Biochemist: How does a helical minibinder grip a surface made largely of polar loops, where water competes for every hydrogen bond and hydrophobic side chains are few? Our site lies on an archaeal Holliday junction resolvase.

The target sequence is: MTEFERELVRSFNISFERNQIDGIAYRIKQHRFSSQPLDVLVDSLNPDYYLGIECKSISTKKGANALYFTQHFSTDKNGTHQLERIDEFLKKSGRTGFLAIELRRGTGKPREAYILKWSKLKKRYDDDSVGFTVDELMELPQIGRDGTDYVIDPQLWRR

The starting binder is: SKLEEIKELLNELEEILMDMSALIDASGSERLKAEIKAILRGHKELYMAVEREMHREAEEAAAQ

Structure prediction before any mutation:
Amino acid sequence: MTEFERELVRSFNISFERNQIDGIAYRIKQHRFSSQPLDVLVDSLNPDYYLGIECKSISTKKGANALYFTQHFSTDKNGTHQLERIDEFLKKSGRTGFLAIELRRGTGKPREAYILKWSKLKKRYDDDSVGFTVDELMELPQIGRDGTDYVIDPQLWRR
Amino acid sequence: SKLEEIKELLNELEEILMDMSALIDASGSERLKAEIKAILRGHKELYMAVEREMHREAEEAAAQ
Repeated sequence: MTEFERELVRSFNISFERNQIDGIAYRIKQHRFSSQPLDVLVDSLNPDYYLGIECKSISTKKGANALYFTQHFSTDKNGTHQLERIDEFLKKSGRTGFLAIELRRGTGKPREAYILKWSKLKKRYDDDSVGFTVDELMELPQIGRDGTDYVIDPQLWRR
Repeated sequence: SKLEEIKELLNELEEILMDMSALIDASGSERLKAEIKAILRGHKELYMAVEREMHREAEEAAAQ
């Protein structure tokens, strides 16, 4: 479990408590022999909060200059790419999906996080692109921060 | 391991392919865009095949 995943889940649940929204965010536990497709689920009768979220954290300090469909995702033992497995899960569950992406710029610098809508992500993947450059990621909607928590706003992932 | 070394080389090649793809896009050449897509597909397929092979080796080691 990454720190980013934990912070995002906490931020959703704090937002639900503060705004009196009936919802719950939680991590999917990874099992060694289970094909768990996603990092985070959010459950609610409000469709704005019926979500499937994959989390990625990349460091620009270590020379990463893109989110790559190869090194930043996994392939299972059947040869199926993680994004294909997630896409099927989202279709079957009816959840709205997105990729939450943290950019880490180095020690002591603020963390930035962005939301990449599933349709845009999947289209780029299906077009056999390498991925998204950091510059392209920085043009995406940014998740705001309030102290140590992310600001949860459905306008970030609505169509 | 040899598979890990191959994966490192594929990561290095990936950076070159991203730069090349950006230059080809800027060129406006539809022919070059089509040609690079075949290479990008092959790189992705090889990467996935290497990961599949690493799974197979891990399963064999666990079966001992």

Structural biologist: The binder lays two helices across those loops and the neighboring strands. All structures and changes in binding here come from computation, not from measurement. Each candidate is compared with the reference, the best design so far.

Biochemist: What happens with methionine 18 to tyrosine, in the first helix?

Structural biologist: Met18 nestles among the target's Ala66, Tyr68, Val130 and Thr133. The replacement is predicted to impair binding. No reliable pose emerges, but a rigid ring may fit poorly where a flexible chain sits.

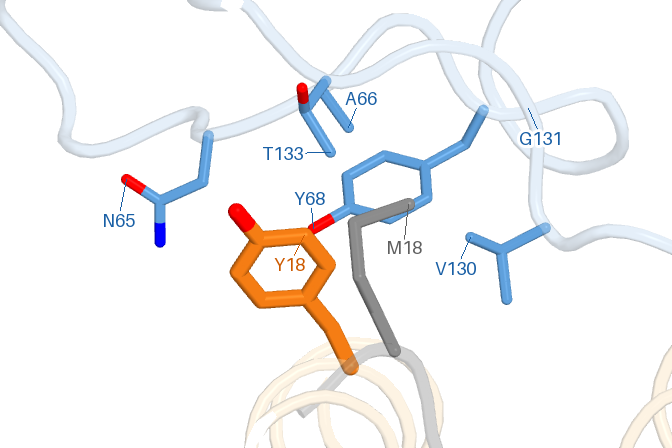
Methionine 18 to tyrosine near target Ala66, Tyr68, Val130 and Thr133, with the old side chain gray, the new orange and target residues blue. These views use one predicted model apiece and draw its polar contacts as dashes; the discussion ignores those that don't recur across predictions.

Biochemist: And asparagine 11 to leucine with histidine 55 to threonine?

Structural biologist: Asn11 touches target Gln71. His55, on the second helix, hydrogen-bonds to the target's Thr75 backbone and rests against Asp76 and Lys77. Together they are predicted to impair binding. The binder's placement is uncertain, and neither replacement can be singled out.

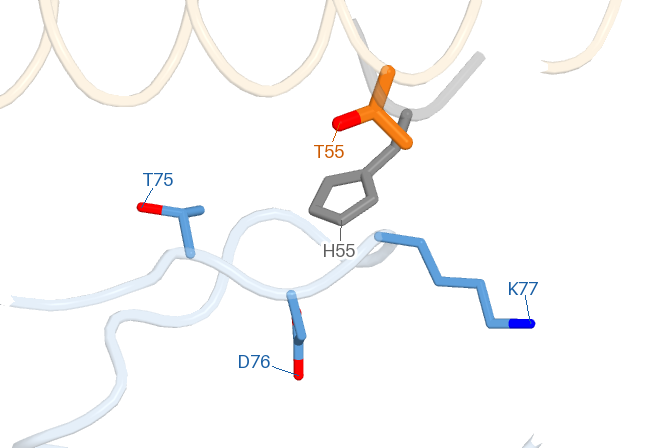
Histidine 55 to threonine beside target Thr75, Asp76 and Lys77.

Biochemist: What about leucine 40 to arginine?

Structural biologist: Leu40, in the second helix, leans on target Val130. Arginine is predicted to improve binding greatly, and this candidate becomes the reference. It keeps that contact and hydrogen-bonds to the backbone of target Asp128, while binder residues 11 and 14 gain hydrogen bonds. Its stem probably stands in for leucine while its positive tip suits the acidic loop.

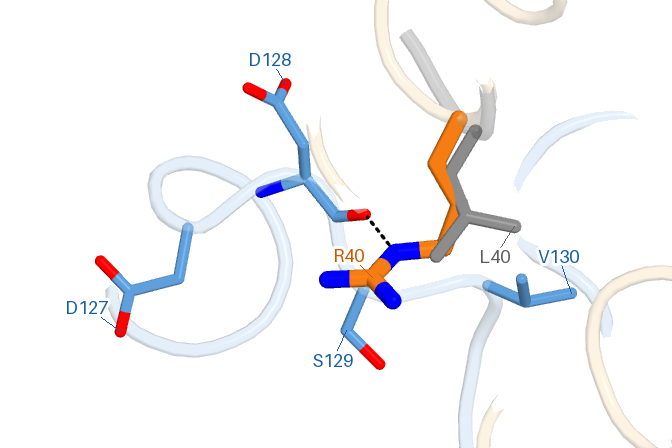
Leucine 40 to arginine with target Asp127 through Val130.

Biochemist: Arginine 41 to asparagine, plus glutamate 59 to tryptophan?

Structural biologist: Arg41 forms a salt bridge with target Asp128; Glu59, late in the second helix, grazes target Lys77. This pair is predicted to impair binding severely. Trp59 reaches target Phe33, but Asn41 has no lasting partner, and the first helix's added hydrogen bonds disappear. Losing the salt bridge plausibly contributes.

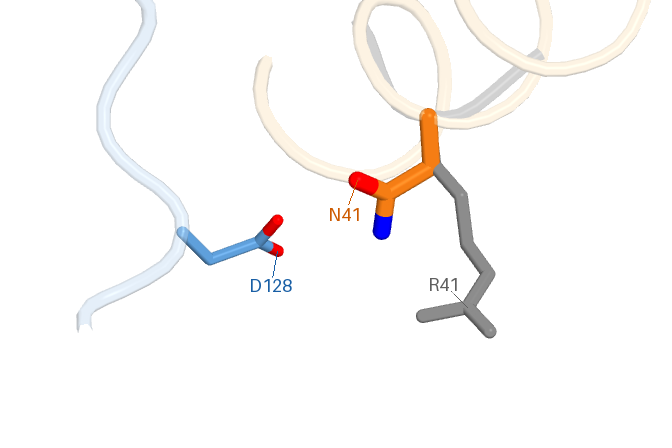
Arginine 41 to asparagine near target Asp128, with the old binder overlaid on the new pose.

Biochemist: How does arginine 52 to valine fare?

Structural biologist: Arg52 lies against target Asn78 and Gly79. Predicted binding is essentially unchanged, so the reference stays. Valine only brushes that loop, suggesting that arginine's contacts there are worth little.

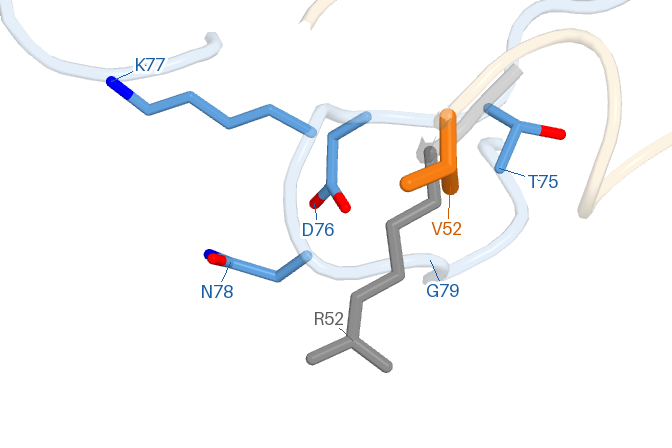
Arginine 52 to valine beside target Thr75 through Gly79.

Biochemist: And glutamate 59 to proline?

Structural biologist: Glu59 has just that glancing contact with target Lys77. Proline is predicted to impair binding. It makes no persistent contact, and since so little is lost directly, I suspect it disturbs the helix.

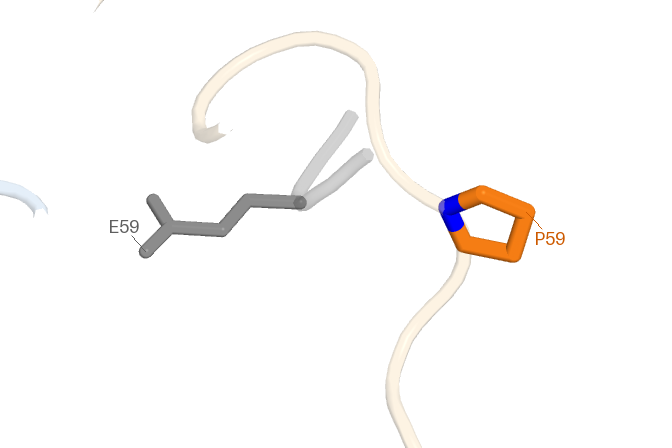
Glutamate 59 to proline, with the old binder overlaid on the new pose and no target residue near enough to draw.

Biochemist: What of glutamate 15 to isoleucine with tyrosine 47 to leucine?

Structural biologist: Glu15 touches target Tyr68 and hydrogen-bonds to Gln71, while Tyr47 covers target Thr70. The candidate is predicted to impair binding sharply. It has no dependable pose; altering both helices' hold on one target segment may be the cause.

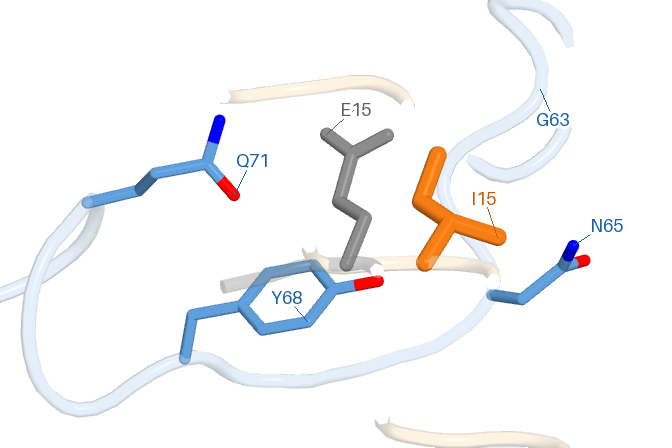
Glutamate 15 to isoleucine near target Asn65, Tyr68 and Gln71.

Biochemist: Methionine 18 to glutamate?

Structural biologist: Met18 sits in its patch of target Ala66, Tyr68, Val130 and Thr133, now touching Gly131 too. Glutamate is predicted to impair binding greatly. The geometry is unresolved, but burying a charge on this largely nonpolar patch is probably costly.

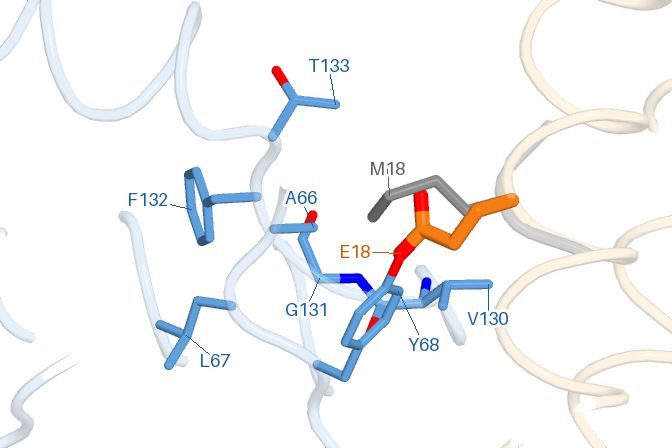
Methionine 18 to glutamate, superimposed on the earlier pose, among target Ala66, Tyr68, Val130 and Thr133.

Biochemist: Suppose we take glutamate 15 to threonine and methionine 18 to valine?

Structural biologist: Both original residues contact target Tyr68, and Glu15 also bonds to Gln71. These replacements are predicted to impair binding. Thr15 scarcely reaches Tyr68, Val18 retains only target Val130, and the first helix loses hydrogen bonds. The shorter chains seem unable to span the gap, though their effects are not separated.

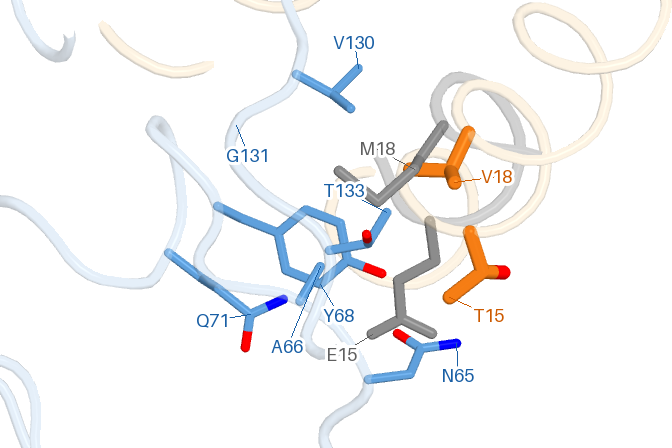
Methionine 18 to valine and glutamate 15 to threonine near target Tyr68, Gln71 and Val130.

Biochemist: And arginine 52 to valine with histidine 55 to glutamine?

Structural biologist: Both face the target loop from Thr75 to Gly79, where His55 lies against Asp76 and Lys77. The combination is predicted to impair binding. Gln55 bonds to the loop's backbone but loses that packing, and first-helix hydrogen bonds also go. Since Val52 alone is neutral, the missing ring is the likelier cause.

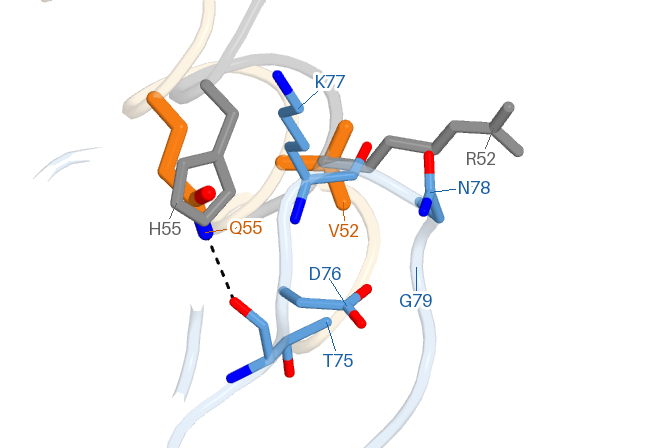
Histidine 55 to glutamine and arginine 52 to valine along target Thr75 through Gly79.

Biochemist: Leucine 17 to phenylalanine with arginine 41 to proline?

Structural biologist: Leu17 skims target Val130, and Arg41 pairs with target Asp128. The prediction is strongly impaired binding, without a trustworthy pose. Proline cannot form the salt bridge and may bend the helix, although phenylalanine could also crowd the interface.

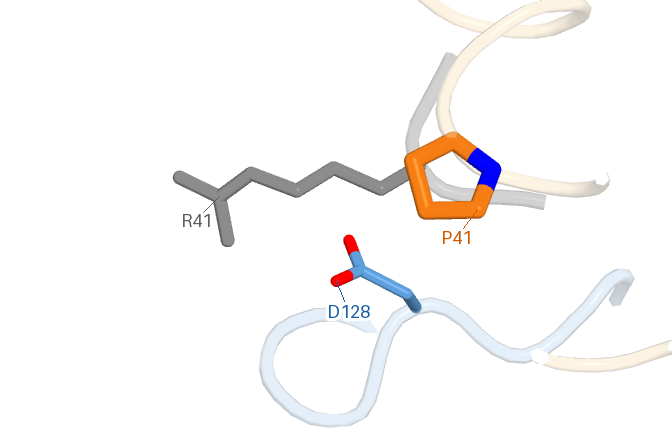
Arginine 41 to proline beside target Asp128.

Biochemist: What about glutamate 14 to lysine and tyrosine 47 to histidine?

Structural biologist: Glu14 touches target Tyr68 and Val130 and hydrogen-bonds along Phe69, Thr70 and Gln71; Tyr47 also meets Thr70. This candidate is predicted to impair binding heavily. With no settled pose, I can only suggest that lysine suits those hydrogen-bond donors poorly, or that histidine covers too little surface.

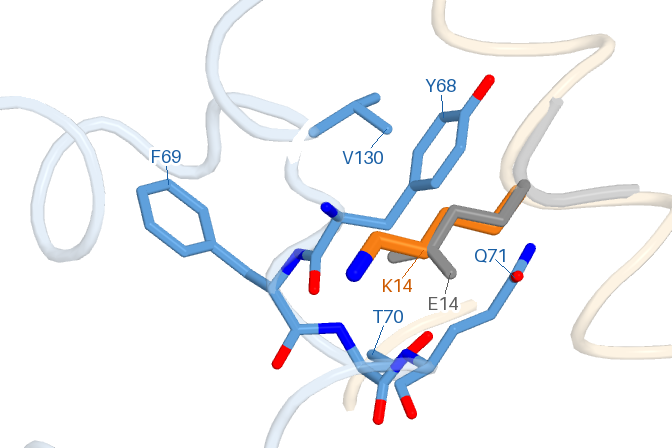
Glutamate 14 to lysine, superimposed on the earlier pose, near target Tyr68 through Gln71 and Val130.

Biochemist: Lysine 44 to arginine, together with glutamate 45 to tyrosine?

Structural biologist: Lys44 lies against target Tyr125, bonds to its backbone and pairs with Asp128. Glu45 has no stable contact. The pair is predicted to improve binding, and both enter the reference. Arg44 keeps Tyr125 and trades the salt bridge for a bond to the target's Ser129 backbone, while Tyr45 stays unengaged. Arginine's broader hydrogen bonding may explain the gain, but it is not isolated.

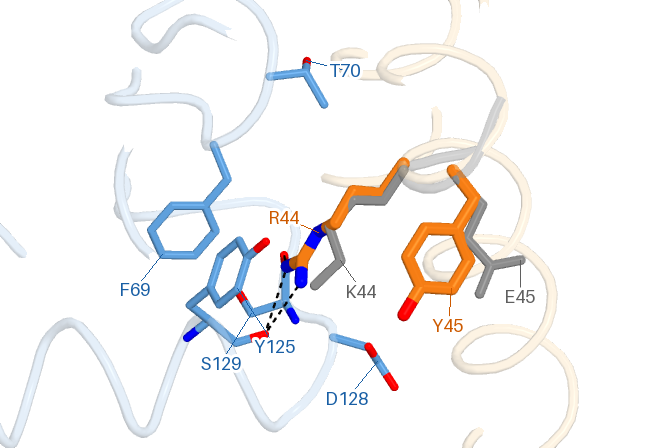
Lysine 44 to arginine and glutamate 45 to tyrosine, with target Tyr125, Asp128 and Ser129.

Biochemist: And glutamate 14 to glutamine?

Structural biologist: Glu14 still contacts target Tyr68 and Val130 and bonds to Thr70 and Gln71. Glutamine is predicted to improve binding and is carried forward. It keeps hydrogen bonds to both side chains, and binder His43 and Arg44 settle against target Thr70. A neutral amide probably costs less to strip of water than a carboxylate.

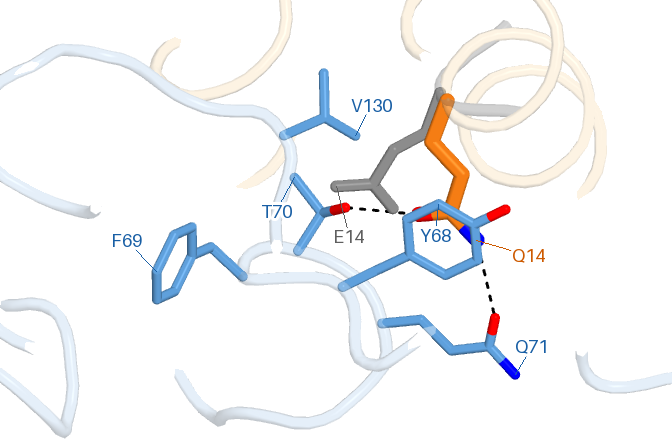
Glutamate 14 to glutamine beside target Tyr68, Thr70 and Gln71.

Biochemist: How about methionine 48 to lysine?

Structural biologist: Met48, midway along the second helix, rests on target Thr75 and His81. Lysine is predicted to impair binding. It gains a salt bridge to target Glu84 but leaves His81, so the ion pair apparently does not repay the lost packing.

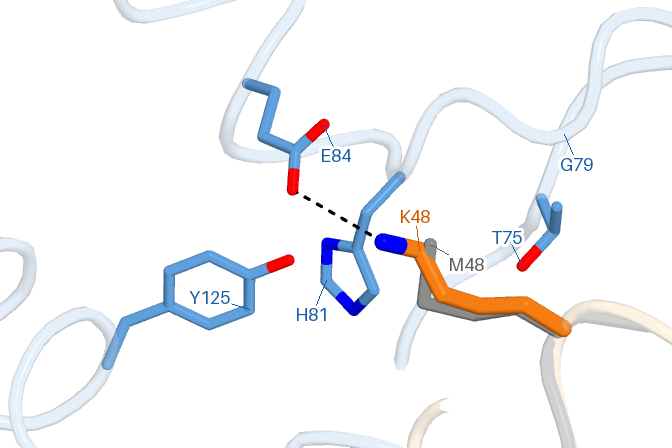
Methionine 48 to lysine near target Thr75, His81 and Glu84.

Biochemist: Glutamine 14 to alanine with arginine 52 to valine?

Structural biologist: Gln14 touches target Tyr68 and bonds to Thr70 and Gln71; Arg52 meets target Asn78 and Gly79. This combination is predicted to improve binding, and the reference takes both. Ala14 keeps only Tyr68, while binder Asn11 gains a hydrogen bond to target Gln71 and Tyr47 closes against it. Val52 is neutral on an earlier reference, so alanine probably helps, perhaps by giving its neighbors room.

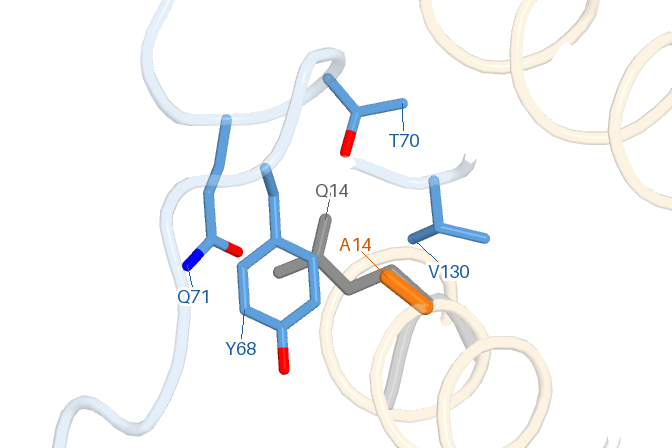
Glutamine 14 to alanine with target Tyr68, Thr70, Gln71 and Val130.

Biochemist: What follows from arginine 41 to glutamate and tyrosine 47 to phenylalanine?

Structural biologist: Arg41 pairs with target Asp128, and Tyr47 covers target Thr70 and Gln71. Together the replacements are predicted to impair binding greatly. Phe47 preserves the ring's contacts, whereas Glu41 puts a negative charge beside Asp128. Repulsion is the likelier explanation, even though binder Lys37 and Arg44 now pair with that aspartate.

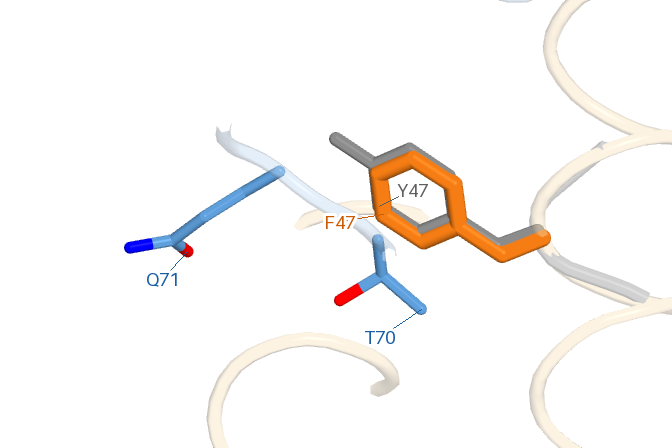
Tyrosine 47 to phenylalanine beside target Thr70 and Gln71.

Biochemist: And histidine 55 to tyrosine?

Structural biologist: His55 bonds to the target's Thr75 backbone and lies along Asp76 and Lys77. Binding is predicted to stay about level, so the reference keeps histidine. Tyrosine reproduces those contacts, suggesting that either polar ring serves.

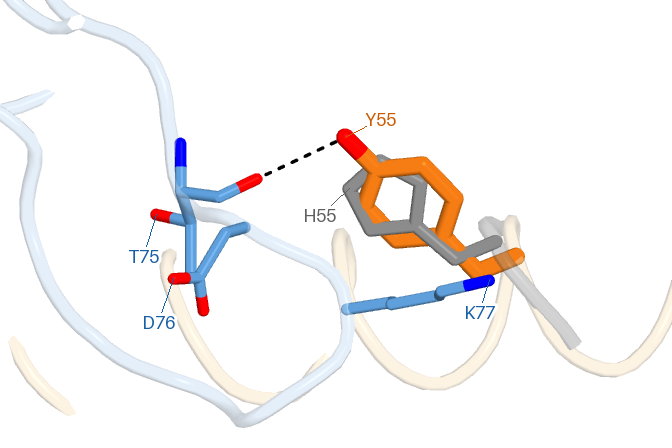
Histidine 55 to tyrosine near target Thr75, Asp76 and Lys77.

Biochemist: Alanine 14 to methionine with arginine 44 to leucine?

Structural biologist: Ala14 touches target Tyr68, and Arg44 bonds to the backbone of target Tyr125 and Ser129. This candidate is predicted to impair binding severely. Leu44 touches target Thr70 and Tyr125 but cannot make those bonds. Met14 reaches target Gln71, which binder Asn11 lets go. Either replacement could be responsible.

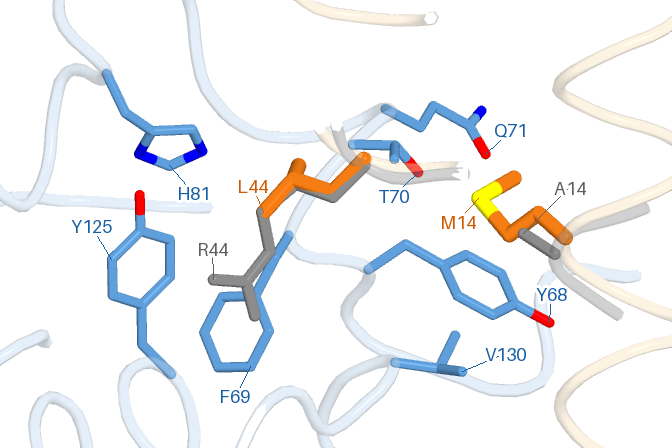
Arginine 44 to leucine and alanine 14 to methionine among target Tyr68, Thr70, Gln71 and Tyr125.

Biochemist: Which design comes out best overall?

Structural biologist: The one carrying Ala14, Arg40, Arg44, Tyr45 and Val52. Its interface is confidently modelled, and its predicted binding is far better than the starting binder's.

Its sequence is: SKLEEIKELLNELAEILMDMSALIDASGSERLKAEIKAIRRGHRYLYMAVEVEMHREAEEAAAQ

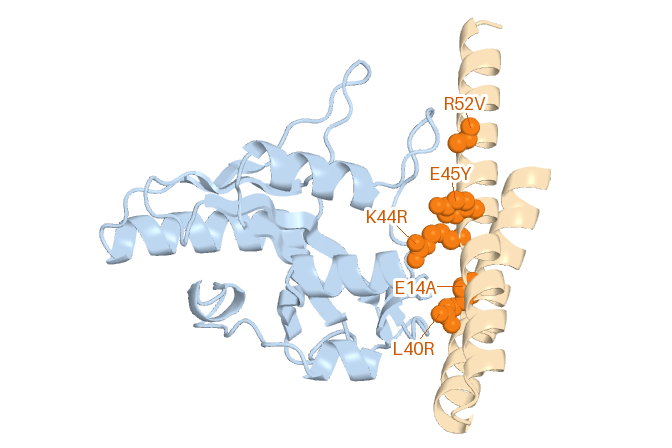
The whole final complex, with the target pale blue, the binder pale orange and side chains that differ from the start as orange spheres.

Biochemist: So what does this target want from a binder?

Structural biologist: The predictions favor arginines at binder positions 40, 41 and 44, offering a salt bridge to target Asp128 and hydrogen bonds to the surrounding backbone. They favor flexible, nonpolar methionine at 18, against target Tyr68 and Val130, and at 48, against target Thr75 and His81. Position 14 does best small and neutral, with Asn11 and Tyr47 engaging target Gln71, and 55 suits a ring that can hydrogen-bond. Position 52 accepts either arginine or valine. The predictions argue against charge at 18 or 48, a bulky ring at 18 and proline in the second helix. Judging from paired replacements only, they also disfavor giving up the positive side chains at 41 and 44.